Client: The site that interests me has a methionine on a helix, a greasy side chain among polar neighbours. The target is ribosomal protein L7Ae from Anoxynatronum, and its sequence, possibly just one domain, is: MLGFAARAGKLISGETGSRIAVTKKKAKLMIMAEDAAATTQHEFMQLAERYQTPILKILTRQELGNAIGKSPRAIVVVVDPGFAIQINKRAAE

The starting nanobody is: QVQLQESGGGLVQPGGSLRLSCAASGTTIRIYTMGWYRQAPGKERELVASIFSSGSTYYAESVEGRFTISRDNVKNTLYLQMNSLKPEDTAMYYCRDKFSNSWGQGTQVTVSS

Co-folded model of the target and the binder:
């Protein structure tokens, strides 16, 4: 599902881009890697709370990068509501 | 329609323990990220702990090692085990479905000598 969202241009990845997308209220879902650094986890948990952004914590940084065709990523943001719902449901399966 | 009902609050002495429960309906706590929050008088509501669909957890630094978030996916119920309670833990405690942004009514926890 992440690969489809990436090819459709519905993801923003990386900490800088994700921070911007969340603060501009474009983020429909934040995905945080399980092995993100503790400081990154605290920053982005607080950011998600401030902007009321739904959040998942799944995959390693390596796995998340691979799923979207990029180098390891600690944070990915979904900007499309439909993809956000489907990704969240798949993570629970 | 999401409904969340907290219970298990009360008065305890410092060092004591409480277990909070949050019964959920209209949402599936296995699928969506759930959280416990607290609000002391005159302060902003703050995140205490989260549990993600994967089962991974997150704790505020002030409660890590003392509080444990868990869930029963069959009963669709979220829990917060609070140990080694301190007066600073006195607050109204709320559960939240972070996807729908729904809140419960809250349950009061008071830690006092």

What surrounds that methionine?

Consultant: The methionine is the target's M45, and it shares its helix with Q41, H42 and E49. The site also takes in a strand from I55 to I58, the loop residues E34, T53 and P54, and a helical stretch bearing I85, N88, K89, A91 and A92. Every structure and every verdict on binding here is computed, not measured. Numbering runs straight along each chain, with no antibody scheme.

Client: What does the swap S53D, in the binder's CDR2, do?

Consultant: The variant is expected to be a weaker binder than the starting design. Neither has a dependable placement on the target, so there are no contacts to compare. Aspartate puts a negative charge where a small neutral hydroxyl was, which may be costly without a partner, but that is a guess. The starting design remains the current lead.

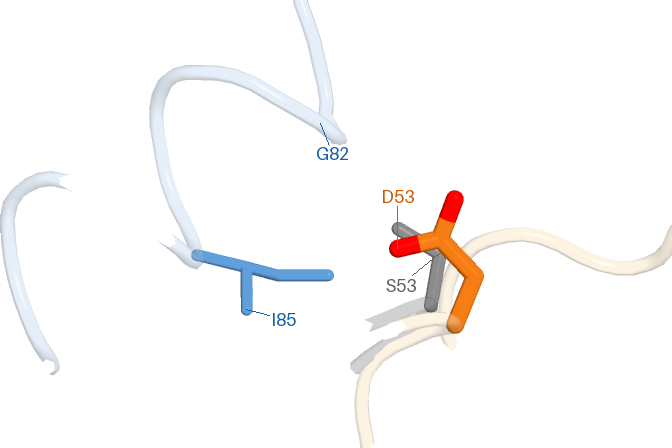
S53D near the target's G82 and I85, with the old binder laid onto the new pose, the old side chain gray, the new one orange and target residues blue. Throughout, dashed lines are the polar contacts of just the one model drawn; a bond that most other predictions lack is treated as absent in the text.

Client: How about S56T, further along that loop?

Consultant: This too is expected to be a weaker binder, and it is dropped. Threonine keeps the hydroxyl and adds a methyl branch close to the backbone. That can restrict a loop, though with the docking uncertain before and after, I can't point to a clash.

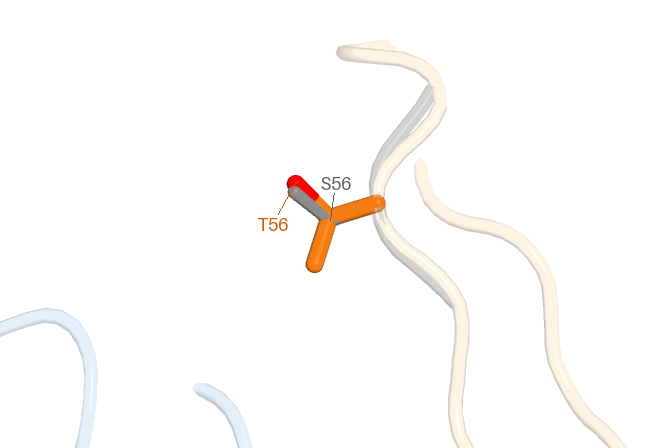
S56T, with the old binder laid onto the new pose and no target residue close enough to draw.

Client: And S56Y?

Consultant: Weaker binding is again the expectation, so serine stays. Tyrosine offers a broad ring, which pays only if there is a surface to lie against. The binder still finds no reliable position, leaving the loss unexplained.

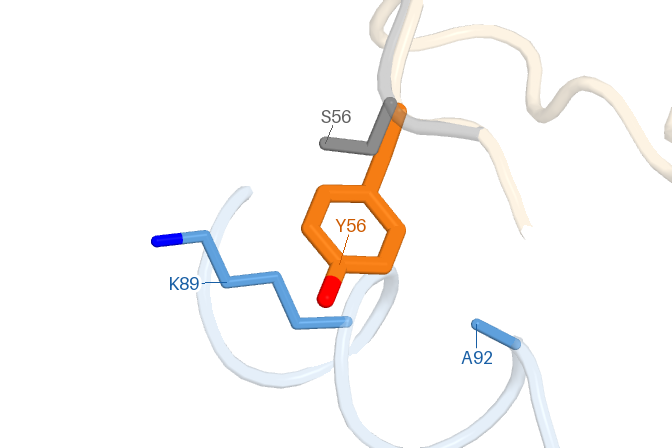
S56Y near the target's K89 and A92, with the old binder laid onto the new pose.

Client: What happens with R96H, at the base of CDR3?

Consultant: It is expected to bind about as well as the current lead, and isn't kept. A long, positive side chain becomes a shorter, mostly neutral ring. Neither version settles convincingly on the target, so this says little about what the position needs.

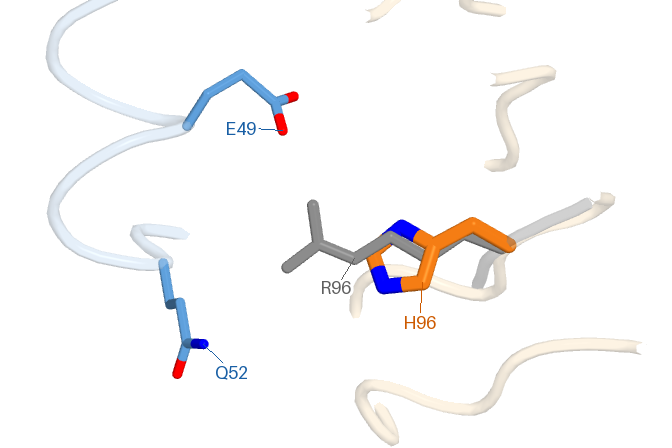
R96H with the target's E49 and Q52.

Client: Back in CDR2, what about Y58E?

Consultant: The prediction is a weaker binder, so tyrosine stays. The swap gives up an aromatic face for a flexible acid that prefers water. Either change could matter, and there is no trustworthy model of the complex to separate them.

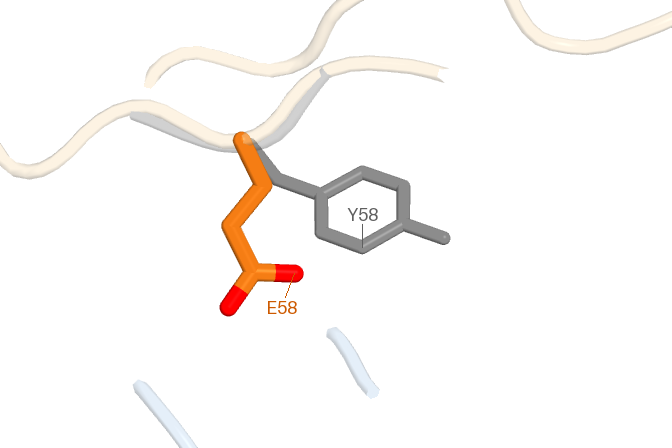
Y58E, with the old binder laid onto the new pose and no target residue near enough to show.

Client: Suppose the glutamate goes at 56, as S56E?

Consultant: Expect a weaker binder here as well, with the lead unchanged and the docking still unresolved. A branched, an aromatic and an acidic replacement have each fared worse than serine. In the starting design this position may dislike extra bulk, although no contact confirms it.

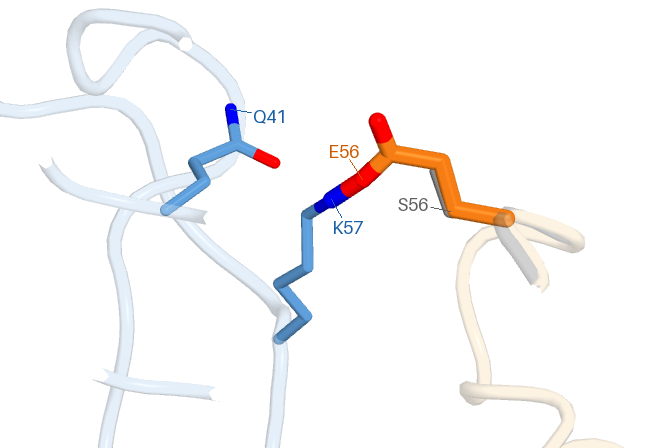
S56E near the target's Q41 and K57, with the old binder laid onto the new pose.

Client: What does Y59K give?

Consultant: No real change in expected binding, and the swap is left behind. Trading a ring for a long, positive chain is chemically drastic, so the indifference could mean that the binder's position 59 faces away from the target. The placement is too doubtful to be sure.

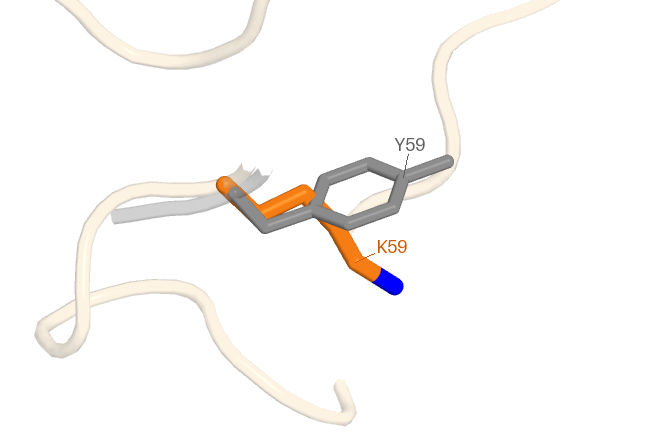
Y59K, with no target residue close enough to draw.

Client: Over in CDR1, how does I31V fare?

Consultant: It is expected to be neither a stronger nor a weaker binder, so isoleucine stays. Valine is one carbon smaller but just as branched, and it leaves the backbone with much the same preferences. The binder's location on the target remains unsettled.

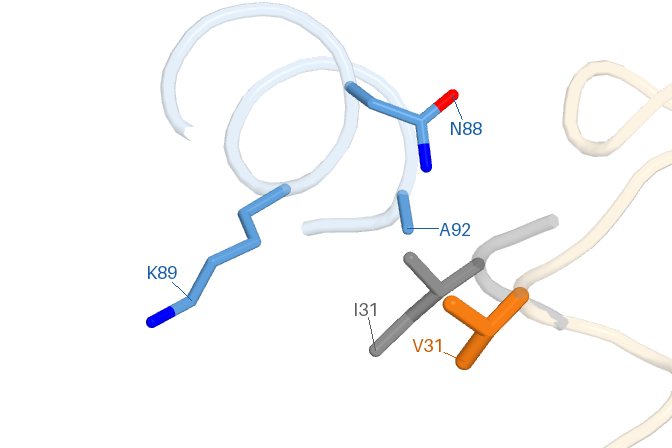
I31V with the target's N88, K89 and A92.

Client: And Y58G?

Consultant: That variant is expected to be a weaker binder and is set aside. Glycine removes the side chain altogether and loosens the backbone. There are no dependable contacts to consult, but since no charge is added, losing tyrosine may be what this swap and Y58E have in common.

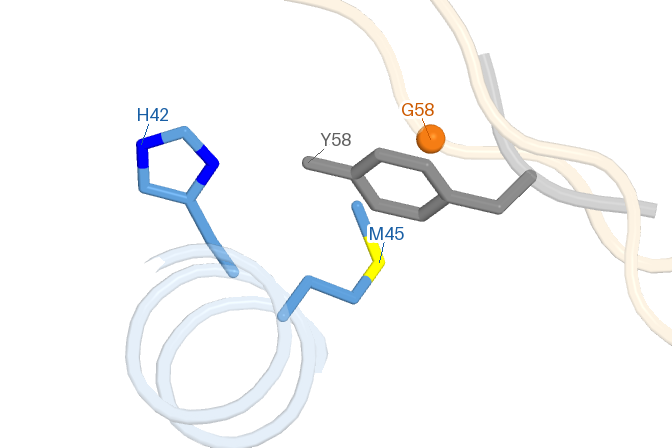
Y58G with the target's H42 and M45.

Client: What about S54P, in the turn of CDR2?

Consultant: The expectation is a weaker binder, so the lead holds. Proline takes away both the hydroxyl and the backbone NH, and it limits the shapes the turn can adopt. Any of these might hurt, and the uncertain docking doesn't say which.

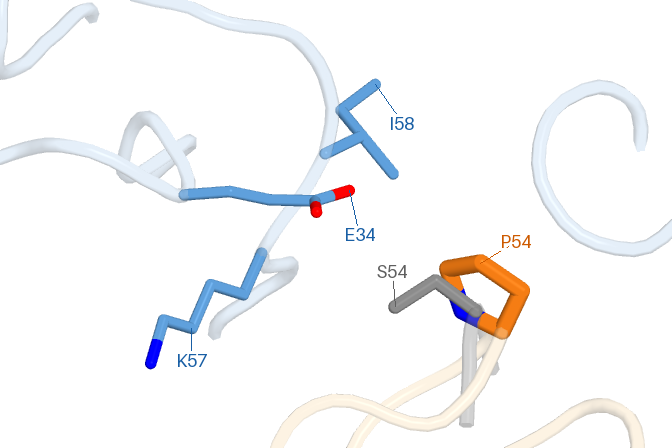
S54P with the target's E34, K57 and I58.

Client: How does Y58L compare with the lead?

Consultant: It comes out as a weaker binder in the prediction, and is not adopted. Leucine is large and hydrophobic, but has no flat ring or hydroxyl. Still without a credible pose, I can only infer that the position wants something tyrosine has and glutamate, glycine and leucine lack.

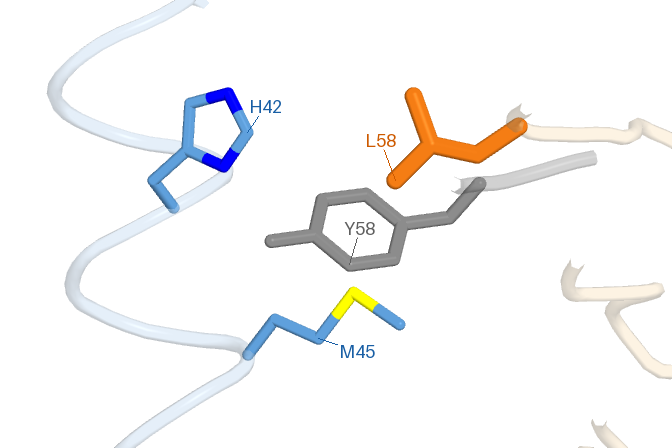
Y58L with the target's H42 and M45.

Client: In CDR3, what does K98R do?

Consultant: Expected binding is essentially level, and the lead stays as it is. Arginine keeps lysine's positive charge and long reach while broadening the tip. Neither residue gives the binder a well-defined seat on the target.

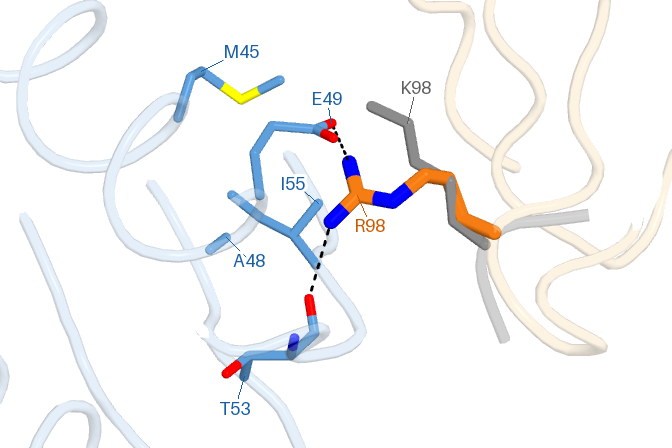
K98R with the target's M45, A48, E49, T53 and I55.

Client: And K98Q?

Consultant: This variant is expected to be a much stronger binder, and it becomes the current lead. With lysine there was no believable complex, and now there is one. The binder's Q98 rests against the target's P54 and forms a hydrogen bond to the backbone of I55, where the loop runs into the strand.

An exposed stretch of backbone offers polar groups in fixed positions, and glutamine's neutral amide can both donate and accept hydrogen bonds. My inference is that it fits there in a way the longer, charged lysine and arginine cannot.

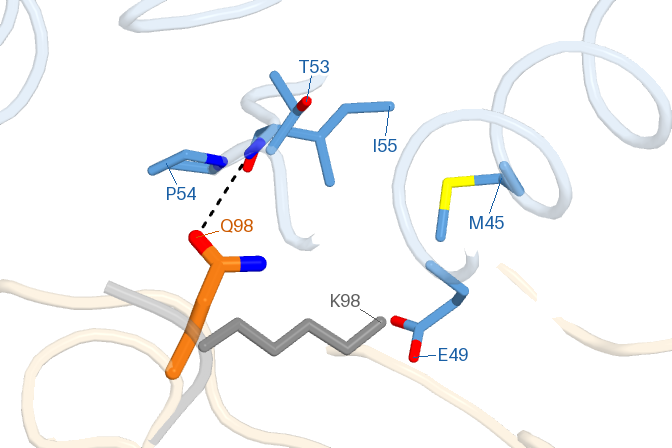
K98Q with the target's M45, E49, T53, P54 and I55.

Client: From that lead, what about Q98H?

Consultant: A much weaker binder is expected, so glutamine is retained. The contact with the target's P54 and the bond to the I55 backbone are no longer supported, because the whole placement becomes unreliable again. Histidine is also polar and mostly uncharged, so shedding the positive charge seems not to be enough. Its stiff ring probably can't put a bonding group where the flexible amide does.

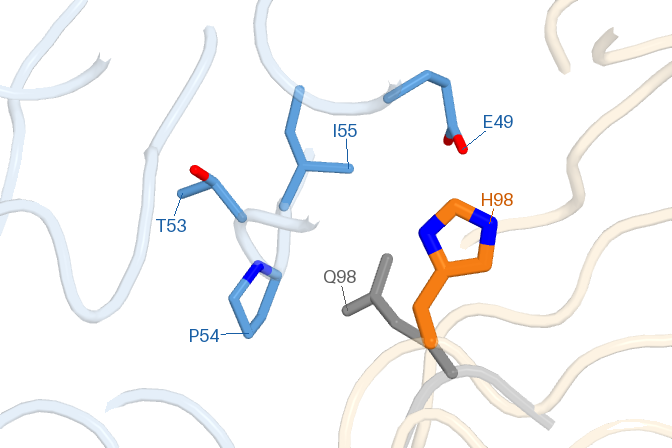
Q98H with the target's E49, T53, P54 and I55.

Client: What does I31P do on top of K98Q?

Consultant: It is expected to make a far stronger binder, and I31P+K98Q takes over as the current lead. The binder's I31 had a backbone hydrogen bond to the target's N88, whereas P31 instead sits against A92. Next door, the binder's Y32 gains contact with the target's N88, K89 and A92.

There are losses too. The binder's R30 gives up a hydrogen bond to the A92 backbone, its S53 leaves A92, and its S54 no longer touches the target's I58. I infer that proline shapes CDR1 so that both its own ring and the tyrosine lie against the helix, where a small alanine allows a close approach. Valine imposes no such ring constraint, which fits its neutral result, though that swap was made before Q98 was present.

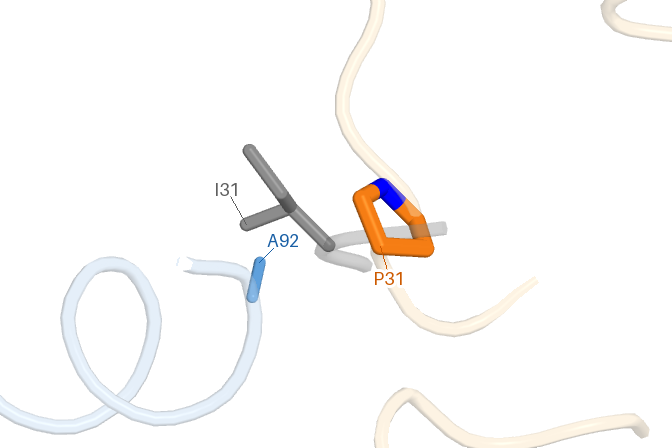
I31P beside the target's A92, with the old binder laid onto the new pose.

Client: And S56N on this lead?

Consultant: Its expected binding is about the same, so it isn't carried forward. The binder's S56 already touches the target's K57. Asparagine keeps that contact and adds a hydrogen bond to the K57 backbone, yet brings no clear gain, perhaps because the bond merely replaces one to water. So the position can take a somewhat larger polar residue here, although the other swaps at 56 were made on the starting design and aren't directly comparable.

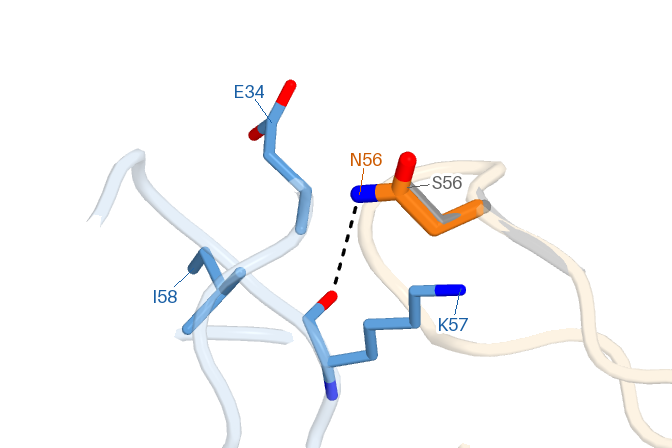
S56N with the target's E34, K57 and I58.

Client: Which design comes out best overall?

Consultant: I31P+K98Q, which is expected to be a far stronger binder than the start and has a confidently modelled interface. Its sequence is: QVQLQESGGGLVQPGGSLRLSCAASGTTIRPYTMGWYRQAPGKERELVASIFSSGSTYYAESVEGRFTISRDNVKNTLYLQMNSLKPEDTAMYYCRDQFSNSWGQGTQVTVSS

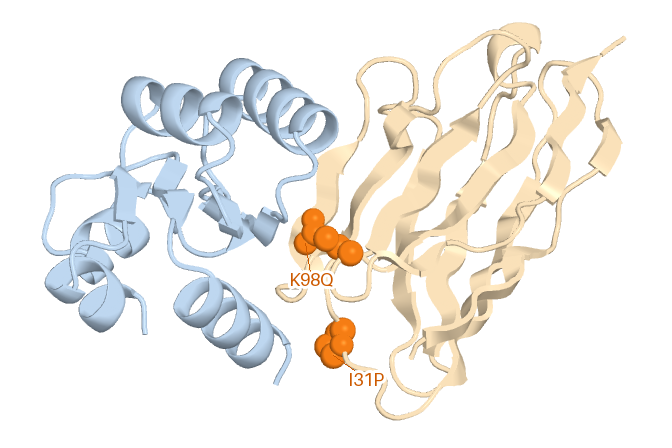
The whole final complex, with the target pale blue, the binder pale orange and the side chains that differ from the start as orange spheres.

Client: So what does this target want from a binder?

Consultant: The predictions favor hydrogen bonds to the backbone of its strand, with rings covering the helices on either side. Along the strand, the binder's Q98 and T33 bond to the backbone of the target's I55, while its S54 and T57 bond to K57. The binder's F52 spans the target's M45, I55, L56 and K57.

On the methionine's helix, the binder's Y58 lies against the target's Q41, H42 and M45 and hydrogen bonds to H42, which may explain why its replacements fared poorly. The framework helps, with Y37 bonding to the target's E49, L47 touching it, and E61 meeting H42. On the other helix, the binder's P31 and Y32 cover A92, its Y32 and F99 share N88 and K89, F99 reaches I85, and S53 meets A91. Many of these positions were never varied, so their roles rest on the modelled structure alone.

The clearest predicted preferences are glutamine at the binder's 98 and proline at 31, followed by tyrosine at 58 and a small, neutral polar residue at 56. The predictions argue against lysine, arginine or histidine at 98. With less certainty, since those complexes were poorly defined, they also disfavor aspartate at 53, proline at 54, threonine, tyrosine or glutamate at 56, and giving up the ring at 58.